The target is the regulatory protein GemA from Psychrobacter.

Target sequence: MTTNTTTVYKNKLKRTIKTGMHALQLDDATYRDMLANVSLRVSGSAKRSIKNMTLAELNAVIDEMRGKGFEARRGKYSGQKDNSVRNKDEQKLGGQSPMLGKIQALWITMHQQGFVKDGSDNALNAFARKLFNKQRKQDDKPLIINLRGADDRELWRLIETLKSWQQREEAKLRHQNLKDKK

Starting minibinder sequence: SEELREELRDLQMKRVALKEELTEILRNGDGGDSSAQRREIAYTLEQYERTLEQMAVVKAAMEEARRAAQ

Computed backbone of the complex, before any changes:
């Protein structure tokens, strides 16, 4: 009966943040000001302690410390600021669950990339029905008609599925363009 | 390399943690349209996307290292 992965990972991040405070030689006032500024930016609520921070806030604190020169771990590929992929999100996140907006943006982008033949909402909903309804039928659950009927786990699964699909197609296209063979 | 495998393992843990947290935020949204909640969701999604990209980079580096060892 372990705690969920979020709790375990949060505790790991909290230990890392304490190490970073010492490595950067931050005095208490500077440390707490940094925590407050970061948490205010992420969640709108200034927090002077890491005790009750969300995972997003804790990650942002570590990113802030990395920007000040702290090396939290020796993995050189993770956590880097590379503004090239800094979410050129299409802003269609307004008013709705970010998961739905992200799914719709991915679908449209993949259609523009030529990976998806039909970029309409109807085609997206048809894809979702194929992805989820076989399992739902086996579980004796109501079938979905559109994405509004999908639960949060299914919406996350769809995001992962589309991103994996997009990444595979992008890799194939780059490889074919370099060594193009017909 | 052992370092790349450890990095991938850490990234997978981060990915799962971000997925769980976002699911919980969405489940706990009280008619939840506050700009603060939306901001937190957007930050969490951004971190999730970056984690996926970092995992892809690490996997490519592991493939390259494996080929160089063969």

Every structure and binding outcome described here is a computational prediction, not a measurement.

The first design makes Lys14Trp in helix 1 of the binder, and the modelled interaction gets weaker. Lys14 lies against target Tyr9, whereas the tryptophan version cannot be placed reliably on the target. A rigid double ring may fit poorly where a slender, flexible chain sits, though there are no new contacts to confirm this. The starting sequence remains the current lead.

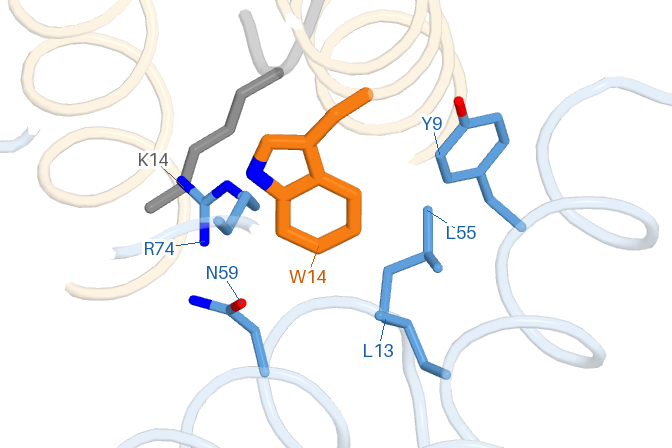
Lys14Trp, with the old side chain in gray, the new one in orange and target residues, including Tyr9, Leu13 and Leu55, in blue. These views use one predicted model apiece and draw its polar contacts as dashes; the text counts only contacts that most of the models share.

Glu21Leu, also in helix 1, weakens the modelled interaction. The glutamate forms a salt bridge with target Lys10, rests against Thr54 and Leu55, and hydrogen bonds to the backbone of Leu55 and Ala56. With leucine, no dependable binding arrangement emerges. Exposed backbone amides need an acceptor, and leucine's inability to supply one is a plausible cause. Glu21 stays.

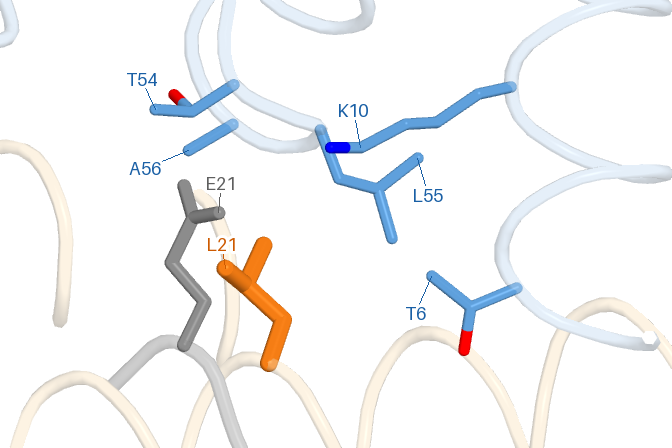
Glu21Leu among target Thr6, Lys10, Thr54, Leu55 and Ala56.

With Glu40Leu in helix 2, the modelled interaction gets stronger. Glu40 touches target Thr54 and hydrogen bonds to it, while the leucine settles against target Ser43. Elsewhere, binder Leu45 loses contact with target Trp156. The contacts alone do not explain the gain, but burying a leucine here may cost less than stripping water from a charged group. This design becomes the current lead.

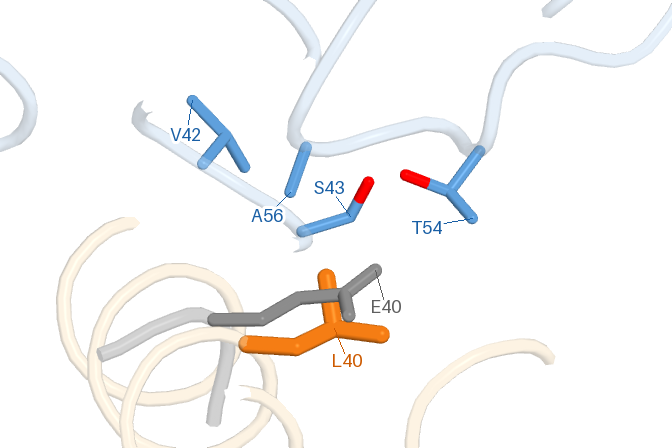
Glu40Leu beside target Val42, Ser43, Thr54 and Ala56.

Val16Thr in helix 1 strengthens the modelled interaction. Both side chains lie against target Thr5, and binder Arg39 gives up a hydrogen bond to the backbone of target Arg41. Threonine keeps valine's branched shape while replacing a methyl with a hydroxyl, which may suit a polar neighbor, although no new hydrogen bond appears. Thr16 joins Leu40 in the current lead.

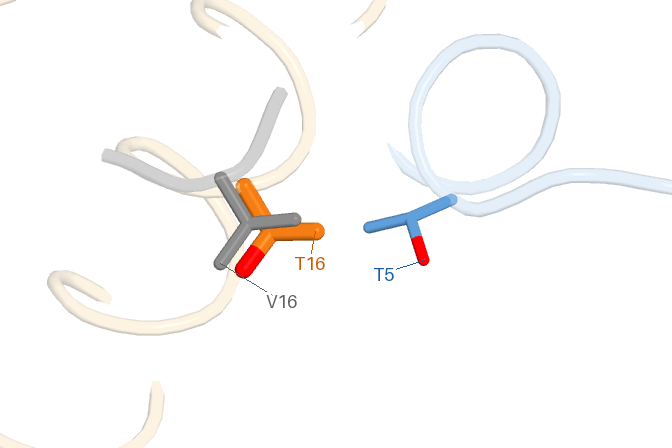
Val16Thr next to target Thr5.

The next design shortens an acidic side chain in helix 2 with Glu46Asp, and the modelled interaction is essentially unchanged. Aspartate keeps the salt bridge to target Lys102 and adds one to Lys88, while binder Tyr43 gains contact with target Asn87. However, binder Arg50 now approaches the similarly charged target Arg86, and binder Glu7 loses a hydrogen bond to the backbone of target Lys76. These effects may cancel, and the mutation is not kept.

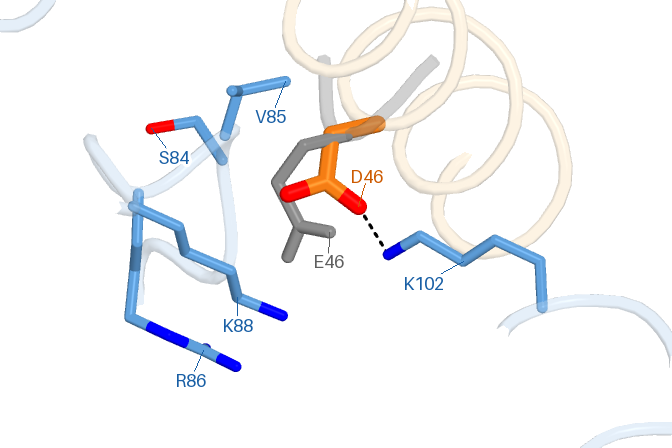
Glu46Asp with target Arg86, Lys88 and Lys102.

Arg50Gln, a turn further along helix 2, leaves the modelled interaction about where it is. Neither residue holds a consistent contact with the target, which probably explains why removing the charge matters so little. Binder Glu49 stops touching target Lys102, at no evident cost. The current lead keeps Arg50.

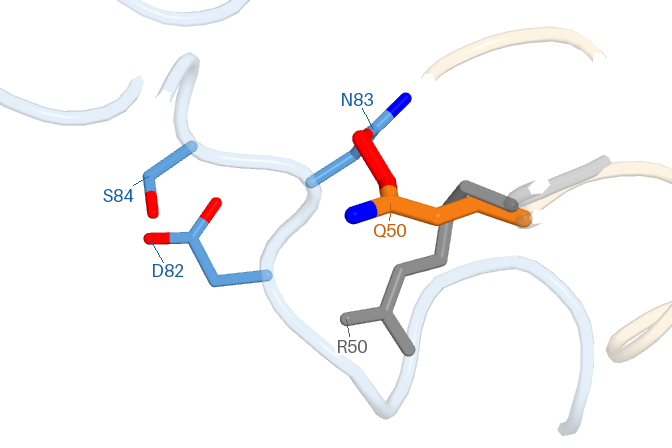
Arg50Gln near target Asp82, Asn83 and Ser84.

Arg39Phe in helix 2 makes the modelled interaction much weaker. The arginine rests on target Val42, but the phenylalanine meets target Arg86 and Glu90 instead. Binder Glu21 and Gln47 both lose hydrogen bonds to the backbone of target Ala56, and binder Tyr43 parts from target Arg41. The ring seems to find new partners at the expense of the surrounding interface, so Arg39 stays.

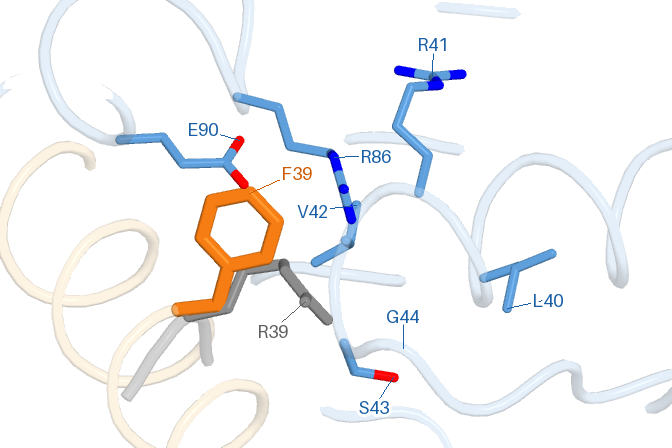
Arg39Phe with target Arg41, Val42, Arg86 and Glu90.

With Tyr48Gln in helix 2, the modelled interaction gets far weaker. Tyr48 sits against target Trp156, and the glutamine design has no trustworthy placement on the target. Glutamine can hydrogen bond but lacks a broad ring, suggesting that aromatic surface against the tryptophan helps seat the binder. The mutation is dropped.

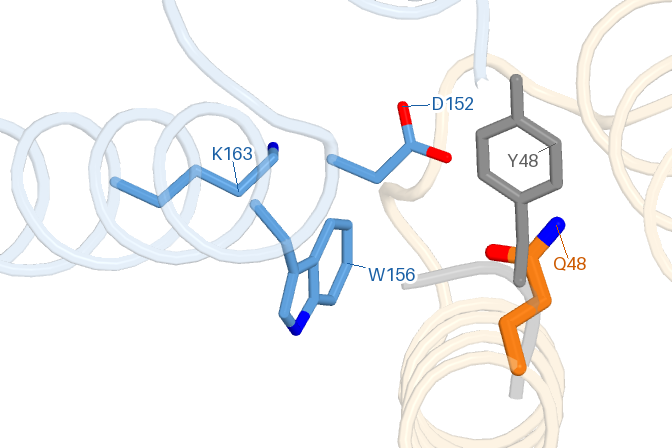
Tyr48Gln beside target Asp152, Trp156 and Lys163.

Glu7Ala, near the start of helix 1, gives a weaker modelled interaction. Glu7 lies along target Gly75, Tyr77 and Ser78 and hydrogen bonds to the backbone from Lys76 to Ser78. Alanine retains only the Tyr77 contact, and binder Val57 and Ala61 lose their own contacts with that ring. A methyl group is probably too small to hold this stretch of the target. The current lead is unchanged.

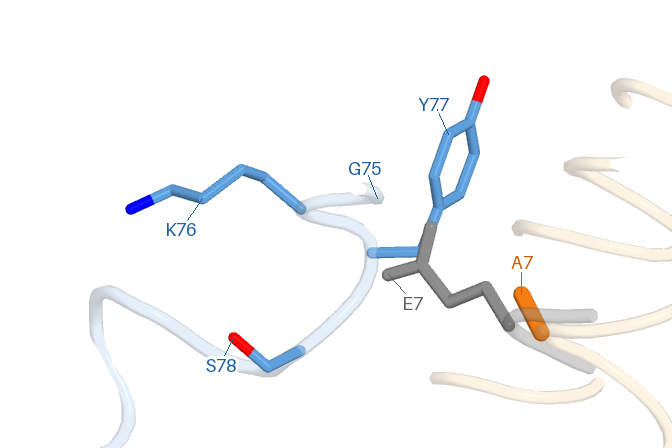
Glu7Ala alongside target Gly75, Lys76, Tyr77 and Ser78.

The next design combines Glu20Thr + Leu26Tyr in helix 1, and the modelled interaction weakens sharply. Glu20 hydrogen bonds to the backbone of target Thr5 and Thr6 and to the Thr6 side chain, whereas threonine only grazes Thr6. Leu26 nestles among target Met99, Asp152 and Trp156, whereas tyrosine lies against Lys102. The binder shifts, and its Glu7 loses its packing against target Tyr77 and two backbone hydrogen bonds. Lost reach at position 20 or added bulk at 26 could be responsible, and neither mutation is kept.

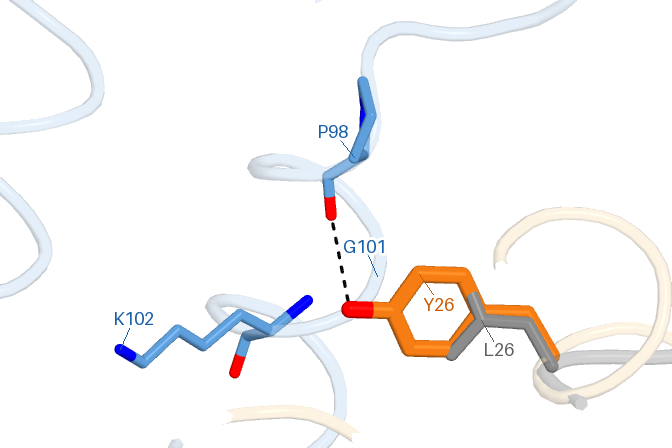
Leu26Tyr near target Pro98, Gly101 and Lys102, with the old binder overlaid on the new pose.

Thr23Glu + Glu49Phe changes one residue in each helix, and the modelled interaction gets stronger. Thr23 hardly reaches target Trp156, but glutamate lies against it and forms a hydrogen bond, despite the nearby negative charge of target Glu160. Phe49 keeps the contact that Glu49 makes with target Lys102 and extends to the hydrophobic Ile159. Binder Tyr43 trades target Val85 for Glu90, and binder Glu7 no longer packs against target Ser78. Fuller coverage of the helix bearing Trp156 and Ile159 may explain the gain, though the credit cannot be divided. Both mutations enter the current lead.

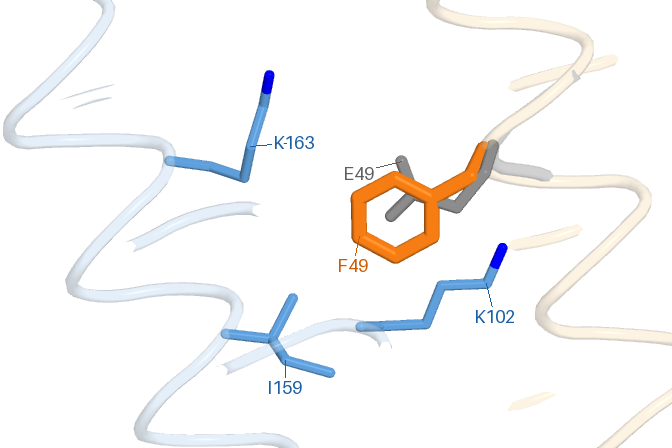
Glu49Phe with target Lys102, Ile159 and Lys163.

Arg15Lys in helix 1 makes no appreciable difference to the modelled interaction. The positive charge is conserved, and neither side chain engages the target steadily. Elsewhere, binder Leu52 gains contact with target Lys163, while binder Arg38 loses a hydrogen bond to the backbone of target Gly95. Arg15 stays.

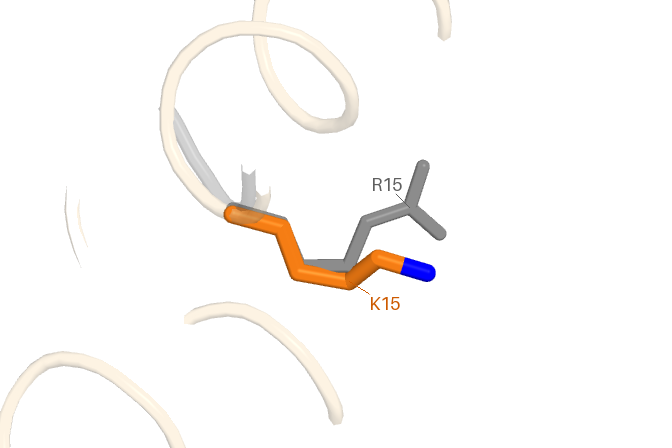
Arg15Lys, with no target residue close enough to be drawn.

With Ala17Gln + Tyr43Val, in helices 1 and 2 respectively, the modelled interaction becomes much weaker. Ala17 fits against target Thr5, Thr6 and Tyr9, and its backbone hydrogen bonds to Thr6. Glutamine still bonds to Thr6 and touches Tyr9 but leaves Thr5, and binder Met13, Thr16 and Glu20 each lose a contact with the same target helix. Tyr43 spans target Arg41, Val42 and Glu90, while valine reaches only Val42, although binder Arg39 picks up Arg41. Crowding at position 17 and lost surface at 43 are both plausible causes. The pair is set aside.

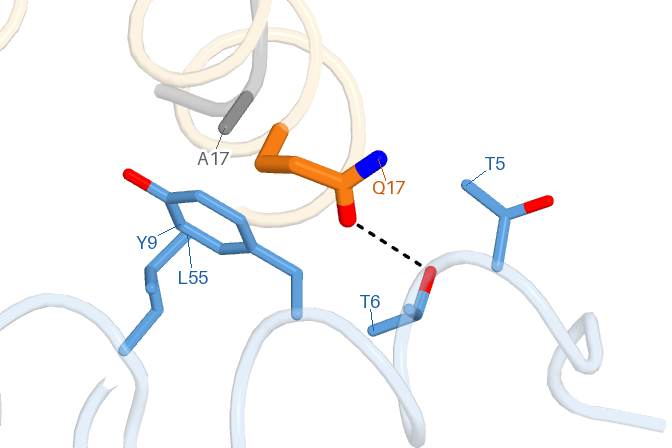
Ala17Gln among target Thr5, Thr6, Tyr9 and Leu55.

Glu20Ile in helix 1 weakens the modelled interaction. The glutamate's hydrogen bonds to target Thr5 and Thr6 disappear, and isoleucine only brushes target Thr2 and Thr6. Binder Ala17 also loses its hold on Thr5 and Thr6. Glu20 appears to cap the exposed backbone at the start of this target helix, a role that a short, branched side chain would fill poorly. That reading also fits the earlier design containing Thr20. Glu20 is retained.

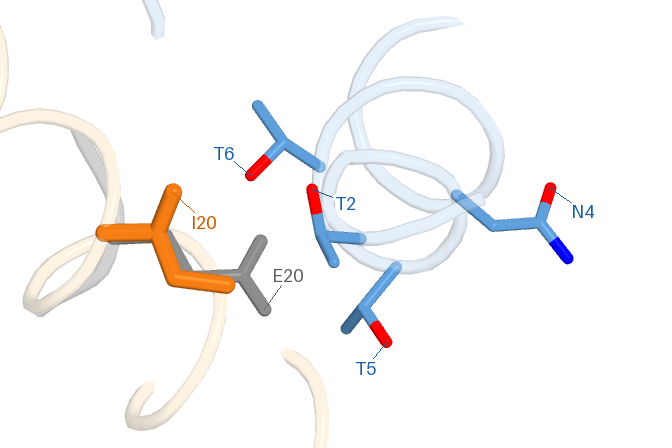
Glu20Ile beside target Thr2, Asn4, Thr5 and Thr6.

The next design carries Glu7Val, and the modelled interaction gets weaker. Valine touches target Tyr77 but gives up the glutamate's contact with Gly75 and its hydrogen bonds to Tyr77 and Ser78. Further away, binder Glu20 separates from target Thr5, and binder Tyr43 from target Glu90. Like alanine, valine seems too short to replace the contacts it removes. The current lead stands.

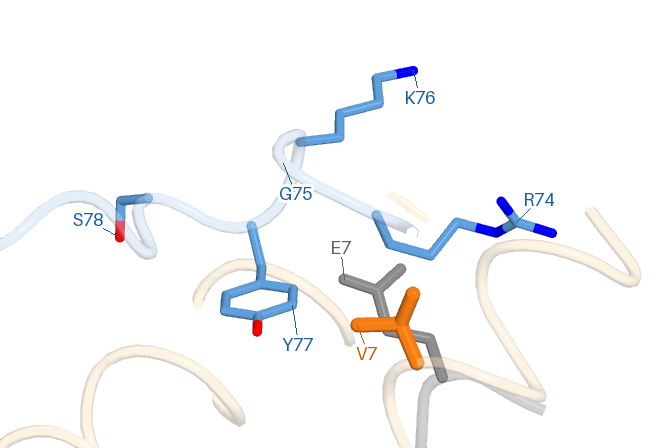
Glu7Val along the target stretch from Arg74 to Ser78.

At the same position, Glu7Tyr makes the modelled interaction stronger. Tyrosine also forgoes the glutamate's hydrogen bonds, but it lies against both target Arg74 and Tyr77. New salt bridges join binder Glu3 to target Arg73 and binder Asp10 to target Arg74, and binder Arg39 regains its hydrogen bond to the backbone of target Arg41. In exchange, binder Glu21 loses its salt bridge with target Lys10 and its contact with Thr54, and binder Arg38 loses its bond to target Gly95. Taken with alanine and valine, this suggests that position 7 needs enough reach to engage more than Tyr77, whether through polar bonds or a broad ring. Tyr7 goes into the current lead.

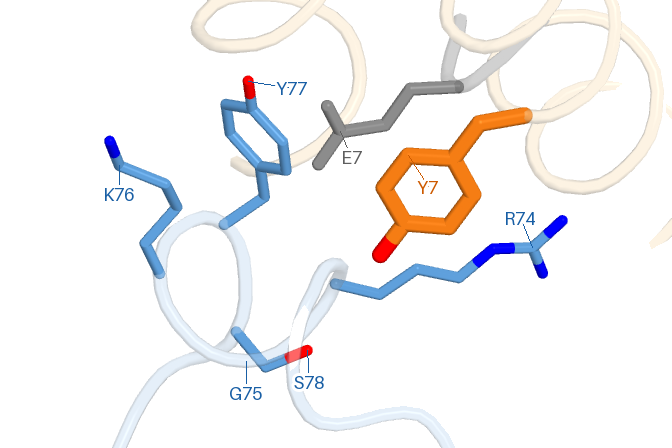
Glu7Tyr with target Arg74, Gly75, Lys76, Tyr77 and Ser78.

Lys19Asn in helix 1 leaves the modelled interaction weaker. Lys19 forms a salt bridge with target Glu160, whereas the shorter, neutral asparagine makes only glancing contact with target Trp156 and Glu160. Binder Arg39 again loses its bond to the backbone of target Arg41. The missing charge pair is the likely cause, and the lysine may also ease repulsion between binder Glu23 and target Glu160. Lys19 stays.

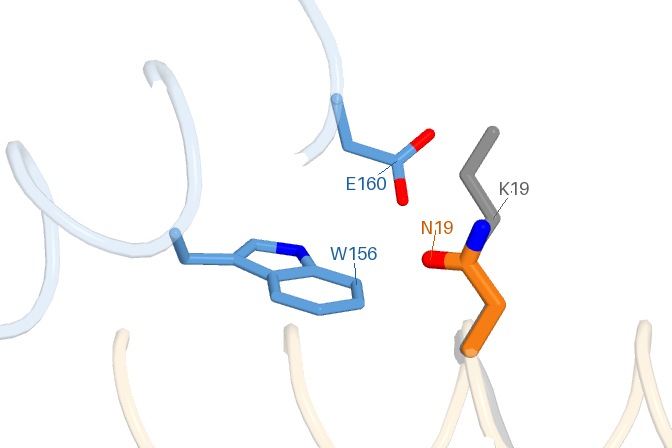
Lys19Asn near target Trp156 and Glu160.

The best design overall carries Glu7Tyr + Val16Thr + Thr23Glu + Glu40Leu + Glu49Phe. Its modelled interaction is far stronger than that of the starting binder, and its interface is predicted with confidence.

Final sequence: SEELREYLRDLQMKRTALKEELEEILRNGDGGDSSAQRRLIAYTLEQYFRTLEQMAVVKAAMEEARRAAQ

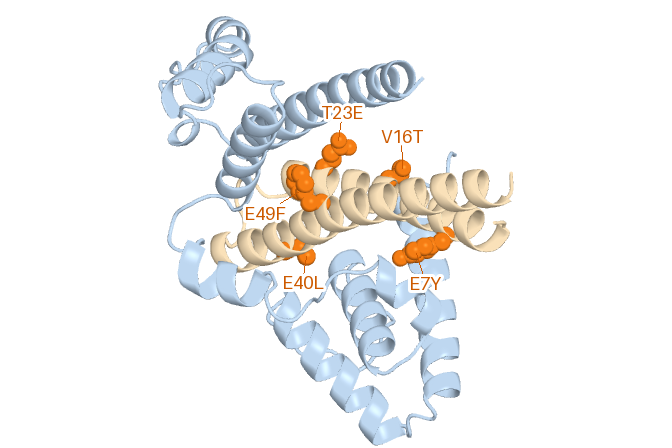
The whole final complex, with the target in pale blue, the binder in pale orange and the side chains that differ from the start as orange spheres.

The predictions favor a binder that covers the target surface around Met99, Trp156 and Ile159 with hydrophobic and aromatic side chains: leucines at 22, 26 and 45, tyrosine at 48 and phenylalanine at 49, the last supported only together with Glu23. Complementary charges border this patch, with binder Lys19 facing target Glu160 and either acidic residue at 46 facing target Lys102. At the target's first helix, the favored binder residues are threonine at 16, a hydrogen-bonding glutamate at 20 and probably a small residue at 17, with Lys14 and Glu21 retained nearby. Around target Val42 and Thr54, the predictions favor binder Arg39 and Leu40, with Tyr43 and Gln47 adding contacts. Against target Arg74 and Tyr77, they favor tyrosine at 7, flanked by acidic residues at 3 and 10.

The predictions argue against bulky rings at binder positions 14 and 39, hydrophobic replacements for the glutamates at 20 and 21, short side chains at 7, and removal of the charge at 19 or the ring at 48. Mild substitutions at 15 and 50, which have no steady target partner, offer little predicted benefit.